A glutamate projects from a helix of Protein TusB, placing a negative charge beside a patch of isoleucine and valine side chains. TusB, from Enterobacterales, is the target here, and the binder is a nanobody (VHH) of 113 residues. Every structure and outcome below is a computed prediction, and none comes from an assay.

Target sequence: MLYTVSRSPYQDDFNAMLGLISDTDDVLLIQNGVLLGINENRYLIELLRTGAGIYALEADIAARGLIEQISNRVQVIDYKGFVNLTVKHKQNFAW

Starting nanobody: EVQLVESGGGVVQPGGSLRLSCVASRISSGTSSMAWYRQTPGNQRDWLATIFSSGAANYADSVKGRFTVSRDNAKNTVYLQMNSLRPEDTALYYCRDQLNGYWGQGTLVTVSS

The predicted pose of the binder on its target:
């Protein structure tokens, strides 16, 4: 499944999301959700532990001035990469 | 099938400069980020820099200000300009396709007087 995260969740919402994610899933950070992908973000550490691929849209990172803060553990993609991710997964879930 | 080939390594004196190239063959996804890593014997590969499809980049603190990554998407090539080289920069340098996880074979850089 592809999980799309468009905002920074509250702690309880985040724990619920983590419980659903497996190592065959991918997580895509968009809009304000890209804040989960910055260096030293503790939520990123938990996301990485799921074994899921962690992706973020470059346009949303750049619009927020986060190019230098995004973790090297996050795969930064453009819209073509987004389309490829959606084709990879039969189902998407917006968190 | 994806192949990454690094080149441009060699022997250079401290304070010198080198430009590495990474040519990606048979990759149709020139939209992914590409990264440079280096490895010394007995150690894990260290991340150095990532370049995004737009040409924007970020850098490890150890190389910021000395190394510059760039790309030419028409040639499917990523470059690493290394300036003010130090003996501790001696390593095998790799490029990586971050989306697909492919690695090149590496190019050796030796910084020695």
């Amino acid at each position: 499944m592809l999980y799309t995260v468009s905002r920074s969740p509250y702690q309880d919402d985040f724990n619920a999301m983590l419980g659903l994610i497996s190592d065959t899933d991918d997580v895509l950070l968009i809009q304000n959700g890209v804040l989960l992908g910055i260096n030293e973000n503790r939520y990123l550490i938990e996301l990485l532990r799921t074994g899921a691929g962690i992706y973020a849209l470059e346009a949303d990172i750049a619009a927020r001035g986060l190019i230098e803060q995004i973790s090297n553990r996050v795969q930064v993609i453009d819209y073509k990469g987004f389309v490829n991710l959606t084709v990879k997964h039969k189902q998407n879930f917006a968190w | 099938e994806v192949q990454l080939v690094e080149s441009g390594g060699g022997v250079v004196q401290p304070g010198g400069s080198l430009r590495l190239s990474c040519v990606a063959s048979r990759i149709s996804s020139g939209t992914s980020s590409m990264a440079w890593y280096r490895q010394t014997p007995g150690n894990q590969r260290d991340w150095l820099a990532t370049i995004f499809s737009s040409g924007a980049a970020n850098y490890a603190d150890s190389v910021k200000g000395r190394f510059t990554v760039s790309r030419d998407n028409a040639k499917n090539t990523v470059y690493l300009q290394m300036n003010s080289l130090r003996p501790e920069d001696t390593a095998l340098y790799y490029c990586r396709d971050q989306l697909n996880g492919y690695w090149g074979q590496g190019t050796l850089v030796t910084v020695s007087s």

Residues are numbered sequentially along each chain, not by an antibody scheme. Each mutant is compared with the parent sequence, meaning the best design up to that point. The first parent is the starting nanobody, which has no reliably modelled position on the target.

## Mutant 1: F52→W

F52→W enlarges an aromatic side chain in the binder's CDR2. With the parent's placement uncertain, F52 has no assignable contacts. The change is predicted to be deleterious. The mutant is not reliably placed either, so contacts cannot explain the result.

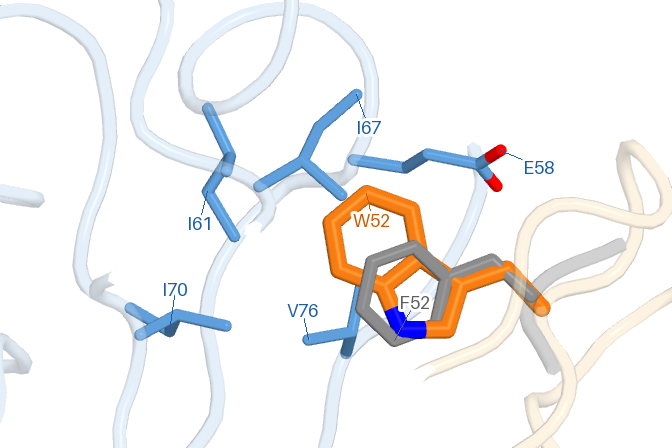
F52→W near target E58, I61, I67, I70 and V76, with the old side chain in gray, the new one in orange and target residues in blue. In every panel, a dashed line is a polar contact in that particular model; the discussion ignores those that don't recur across predictions.

## Mutant 2: S33→V

S33→V replaces a small polar CDR1 residue, which has no established target partner, with a branched hydrophobic one. Predicted binding is reduced. The added nonpolar surface does not settle the nanobody into a definite pose.

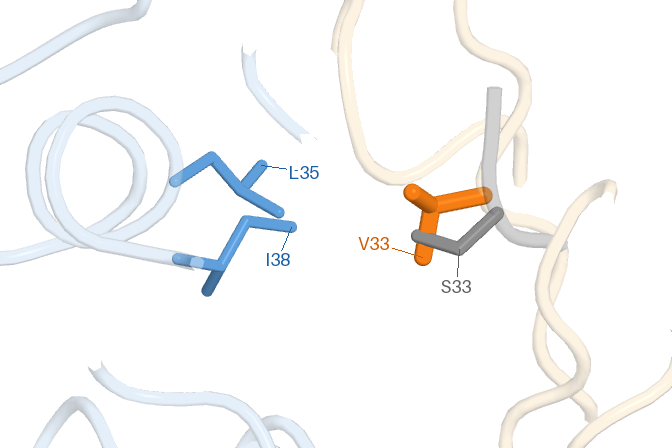
S33→V near target L35 and I38, with the old binder laid onto the new pose.

## Mutant 3: L99→A

L99→A trims a CDR3 leucine, likewise without known contacts, to a methyl group. This is computed to be unfavorable. The binding mode remains unresolved and offers no structural reason.

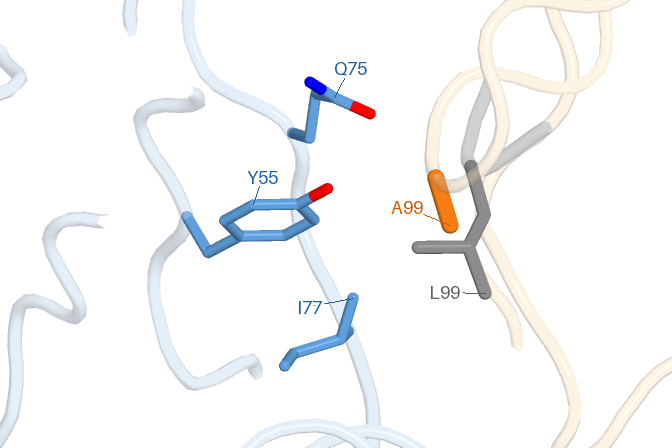
L99→A with target Y55, Q75 and I77.

## Mutant 4: S53→E

S53→E puts a longer, negatively charged side chain in CDR2, where the serine has no dependable contacts. The change is predicted to be harmful. Repulsion from acidic target residues is conceivable, but the mutant's placement is too uncertain to show it.

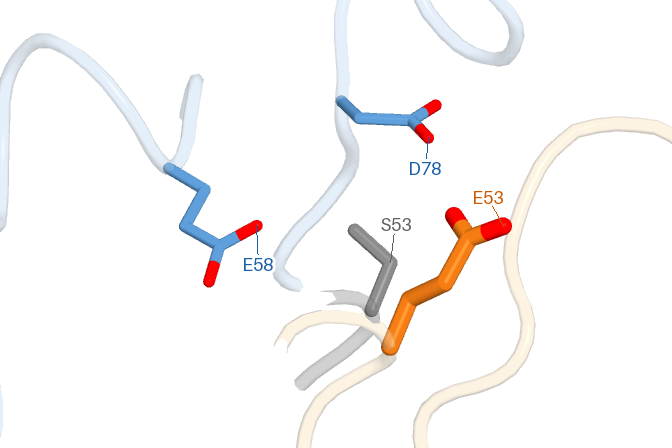
S53→E with target E58 and D78.

## Mutant 5: S54→I

S54→I makes the next CDR2 position bulkier and hydrophobic. What S54 touches is unknown. Predicted binding is reduced, and again no trustworthy interface emerges to account for it.

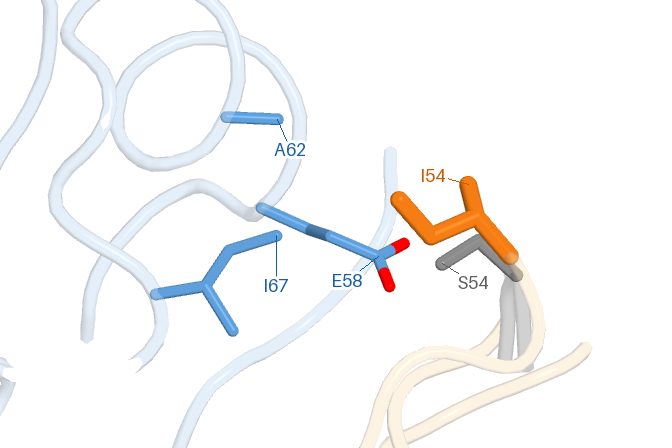
S54→I with target E58, A62 and I67.

## Mutant 6: S53→N

S53→N exchanges the same unplaced CDR2 serine for a neutral amide. It is predicted to be deleterious, and the pose stays undefined. Since asparagine is uncharged, charge alone is unlikely to explain the losses at this position. The starting nanobody remains the parent sequence.

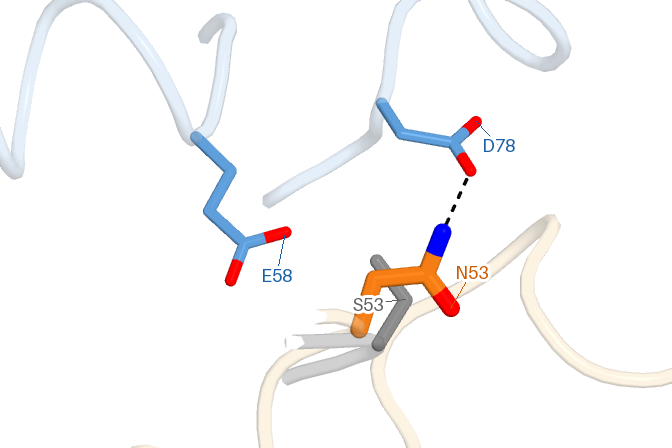
S53→N with target E58 and D78.

## Mutant 7: T31→I, S33→V and L99→N

T31→I and S33→V make CDR1 more hydrophobic, while L99→N makes CDR3 more polar. None of the original residues has assignable contacts. Together the changes are predicted to be strongly beneficial, and all three pass into the new parent sequence.

The nanobody now takes a well-defined position. Its V33 rests against target E58, V76 and I77. Its N99 hydrogen-bonds to both the side chain and the backbone of target D78 and lies against G81, while I31 makes no consistent contact. A plausible reading is that valine covers a nonpolar patch while asparagine satisfies the polar groups beside it. This mutant cannot divide the credit, although S33→V was unfavorable alone and so appears to depend on its context.

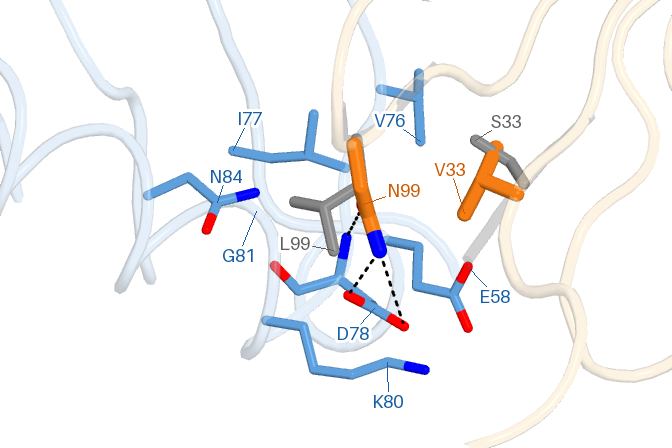
L99→N and S33→V with target E58, V76, I77, D78, K80, G81 and N84, the old binder laid onto the new pose.

## Mutant 8: Q98→M

Q98→M swaps a CDR3 amide for a nonpolar side chain of similar length. In the parent, Q98 only grazes target V76 and I77. The change is predicted to be neutral, so glutamine stays.

M98 lies against target Q75 with no evident gain. The parent's hydrogen bond to Q75 from this position uses the binder's backbone, which may be why the side chain matters little.

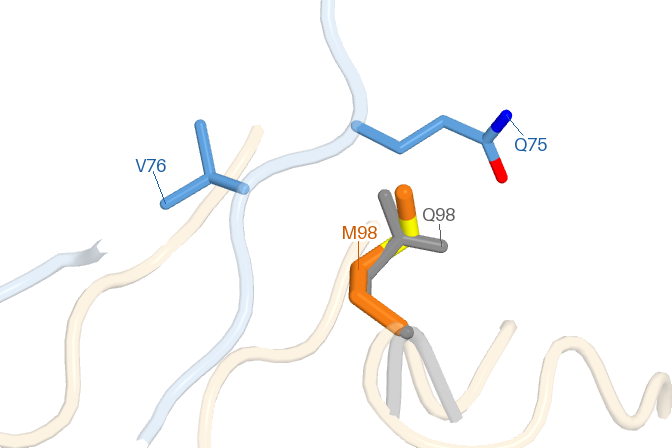
Q98→M with target Q75 and V76.

## Mutant 9: S29→N

S29→N lengthens a CDR1 side chain that hydrogen-bonds to target K80. Predicted binding is essentially unchanged, and the parent keeps its serine.

N29 only brushes K80. The lost bond seems to be worth little, perhaps because water can satisfy a flexible lysine about as well.

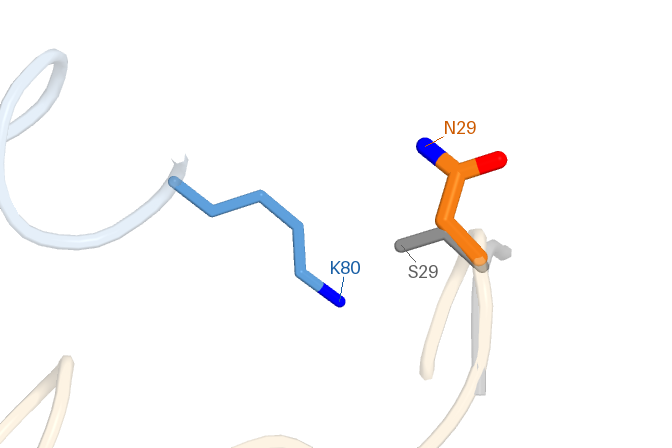
S29→N with target K80.

## Mutant 10: S29→A

S29→A removes the hydroxyl with which the binder's serine bonds to target K80. This is predicted to be harmless, though it brings no advantage and is not carried forward.

A29 sits against the lysine without a hydrogen bond. With serine, asparagine and alanine performing alike, this position probably contributes little through its side chain.

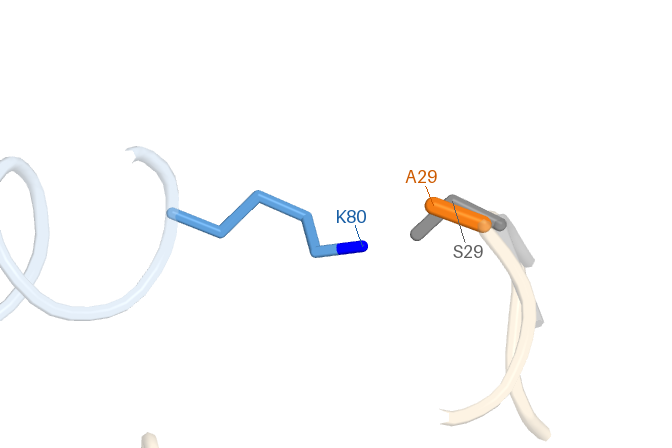
S29→A with target K80.

## Mutant 11: N99→L

N99→L restores the original CDR3 leucine while keeping I31 and V33. The asparagine it replaces bonds to target D78 and touches G81. The change is computed to be highly unfavorable.

The nanobody no longer has a reliable pose. Leucine is close to asparagine in size, but its side chain cannot form hydrogen bonds, so it would leave the aspartate without this partner. The reversal isolates N99 as necessary to the gain in mutant 7, without showing that it would suffice alone.

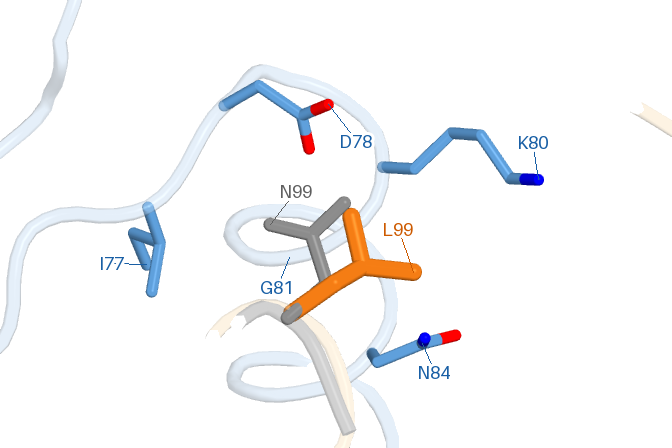
N99→L with target I77, D78, K80, G81 and N84.

## Mutant 12: S32→R

S32→R brings a long, positively charged side chain into CDR1, where the serine makes glancing contact with target D78 and K80. Predicted binding is sharply reduced.

The defined pose is lost, so the cause can only be inferred. Arginine might be expected to pair with D78, but it may be too large for the space, be repelled by K80, or crowd the binder's N99. A lightly contacting residue is not necessarily free to vary.

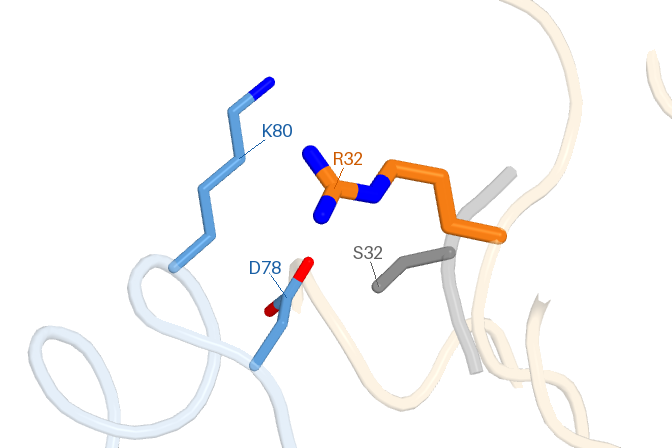
S32→R with target D78 and K80.

## Mutant 13: A57→L

A57→L enlarges a CDR2 residue that just reaches target I67 and E68. The change is predicted to be deleterious.

L57 still only skims I67, and contacts disappear elsewhere: binder V33 leaves target E58, and binder K64 loses its salt bridge to target E68. The extra bulk may shift the loop or the whole nanobody without earning useful hydrophobic contact.

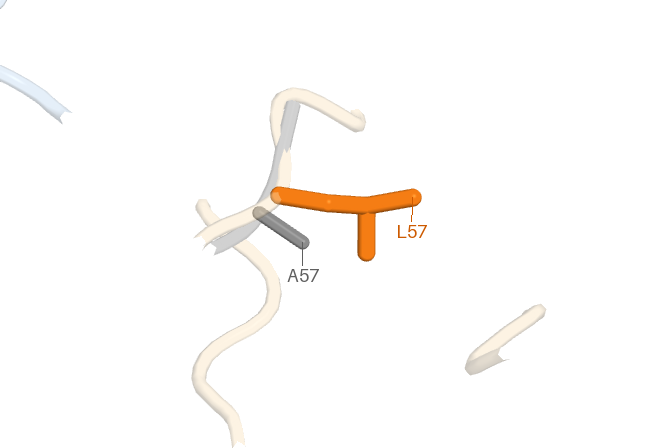
A57→L, with no target residue close enough to be drawn.

## Mutant 14: F52→I

F52→I replaces the CDR2 aromatic ring with a smaller, branched side chain. In the parent, F52 nestles against target E58, I61, I67 and V76. This change is predicted to be very harmful.

I52 keeps E58 and I67 but no longer reaches I61 or V76, and the salt bridge from binder K64 to target E68 is lost too. Hydrophobicity alone seems insufficient, and the flat ring probably spans the patch in a way isoleucine cannot. Tryptophan was also unfavorable, though in the unplaced starting design, which is consistent with a need for the right size and shape.

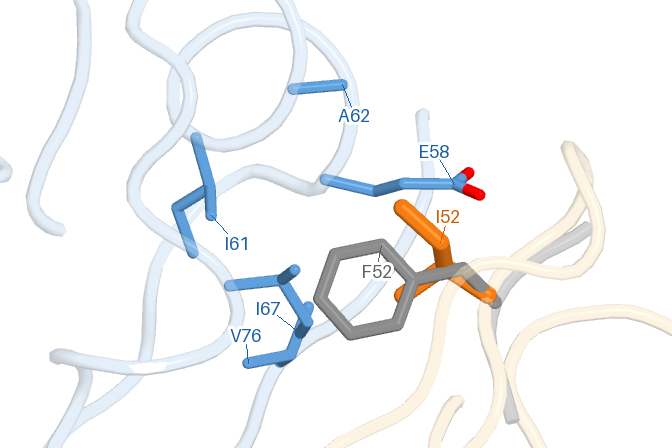
F52→I with target E58, I61, A62, I67 and V76.

## Mutant 15: N99→S

N99→S shortens the CDR3 side chain that bonds to target D78 and lies against G81, while keeping it polar. Predicted binding is reduced, though less severely than with leucine.

S99 still bonds to the side chain and backbone of D78, and its own backbone gains a hydrogen bond to target N84, but the contact with G81 is gone. The order of asparagine, serine and leucine suggests that hydrogen bonding holds the pose, and that asparagine adds a closer fit against the helix where glycine leaves room.

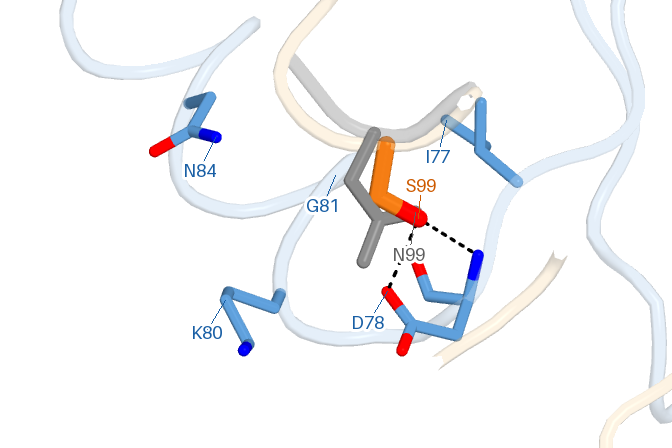
N99→S with target I77, D78, K80, G81 and N84.

## Mutant 16: S53→T

S53→T adds a methyl group to a CDR2 serine that hydrogen-bonds to target E58 through both its backbone and its side chain. The change is predicted to be beneficial and is carried forward.

T53 preserves those bonds and also presses against E58. The methyl probably fills a little space while the hydroxyl stays in position. Glutamate and asparagine, both unfavorable here, are longer and lack that hydroxyl, though they were tried only before a pose was established.

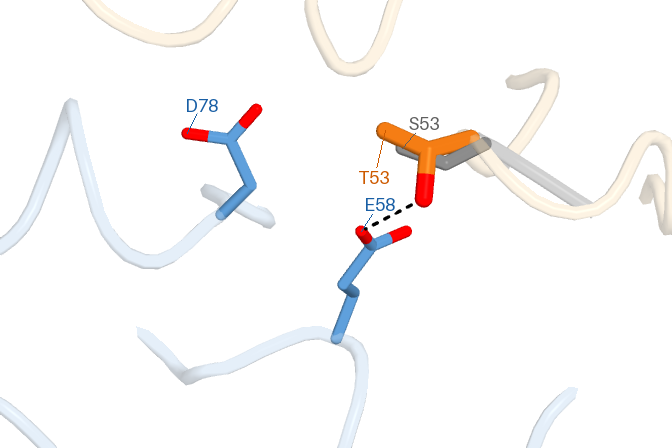
S53→T with target E58 and D78.

## The resulting design

Mutant 16 is the best design overall, carrying T31→I, S33→V, S53→T and L99→N. Its predicted binding is greatly improved over the start, and its interface is modelled with confidence.

Final nanobody: EVQLVESGGGVVQPGGSLRLSCVASRISSGISVMAWYRQTPGNQRDWLATIFTSGAANYADSVKGRFTVSRDNAKNTVYLQMNSLRPEDTALYYCRDQNNGYWGQGTLVTVSS

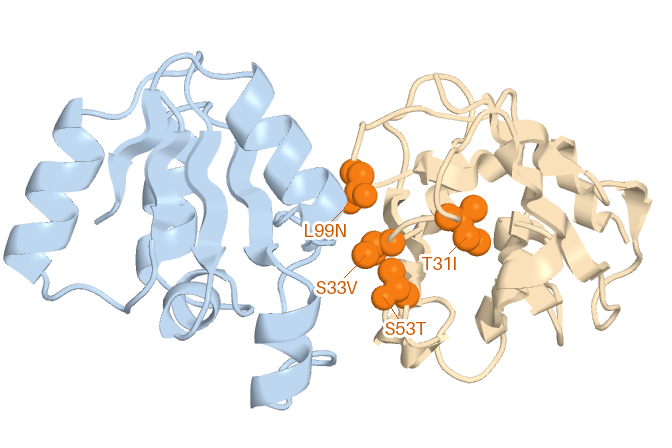
The whole final complex, with the target in pale blue, the binder in pale orange and side chains that differ from the start as orange spheres.

## What the predictions favor on TusB

The predictions favor a binder that covers a hydrophobic patch and supplies short, neutral hydrogen-bond donors to the acidic residues beside it. Phenylalanine at binder position 52 spans target I61, I67 and V76, and valine at 33 meets V76 and I77, although that valine is not helpful on its own. Target D78 is best served by asparagine at 99, with serine a poorer substitute. Target E58 is best served by threonine at 53.

Further modelled contacts surround this core: binder W47 with target N72, binder N58 with target I67, binder K64 with target E68, binder R96 and the Q98 backbone with target Q75, and the binder G30 backbone with target K80. Their individual worth is untested, as is that of I31. The side chains at binder positions 29 and 98 tolerate the changes tried.

The changes to avoid are leucine at 99, a smaller aliphatic residue in place of the ring at 52, arginine at 32 and added bulk at 57. On weaker evidence from the unplaced starting design, the predictions also disfavor tryptophan at 52, glutamate or asparagine at 53, isoleucine at 54 and alanine at 99.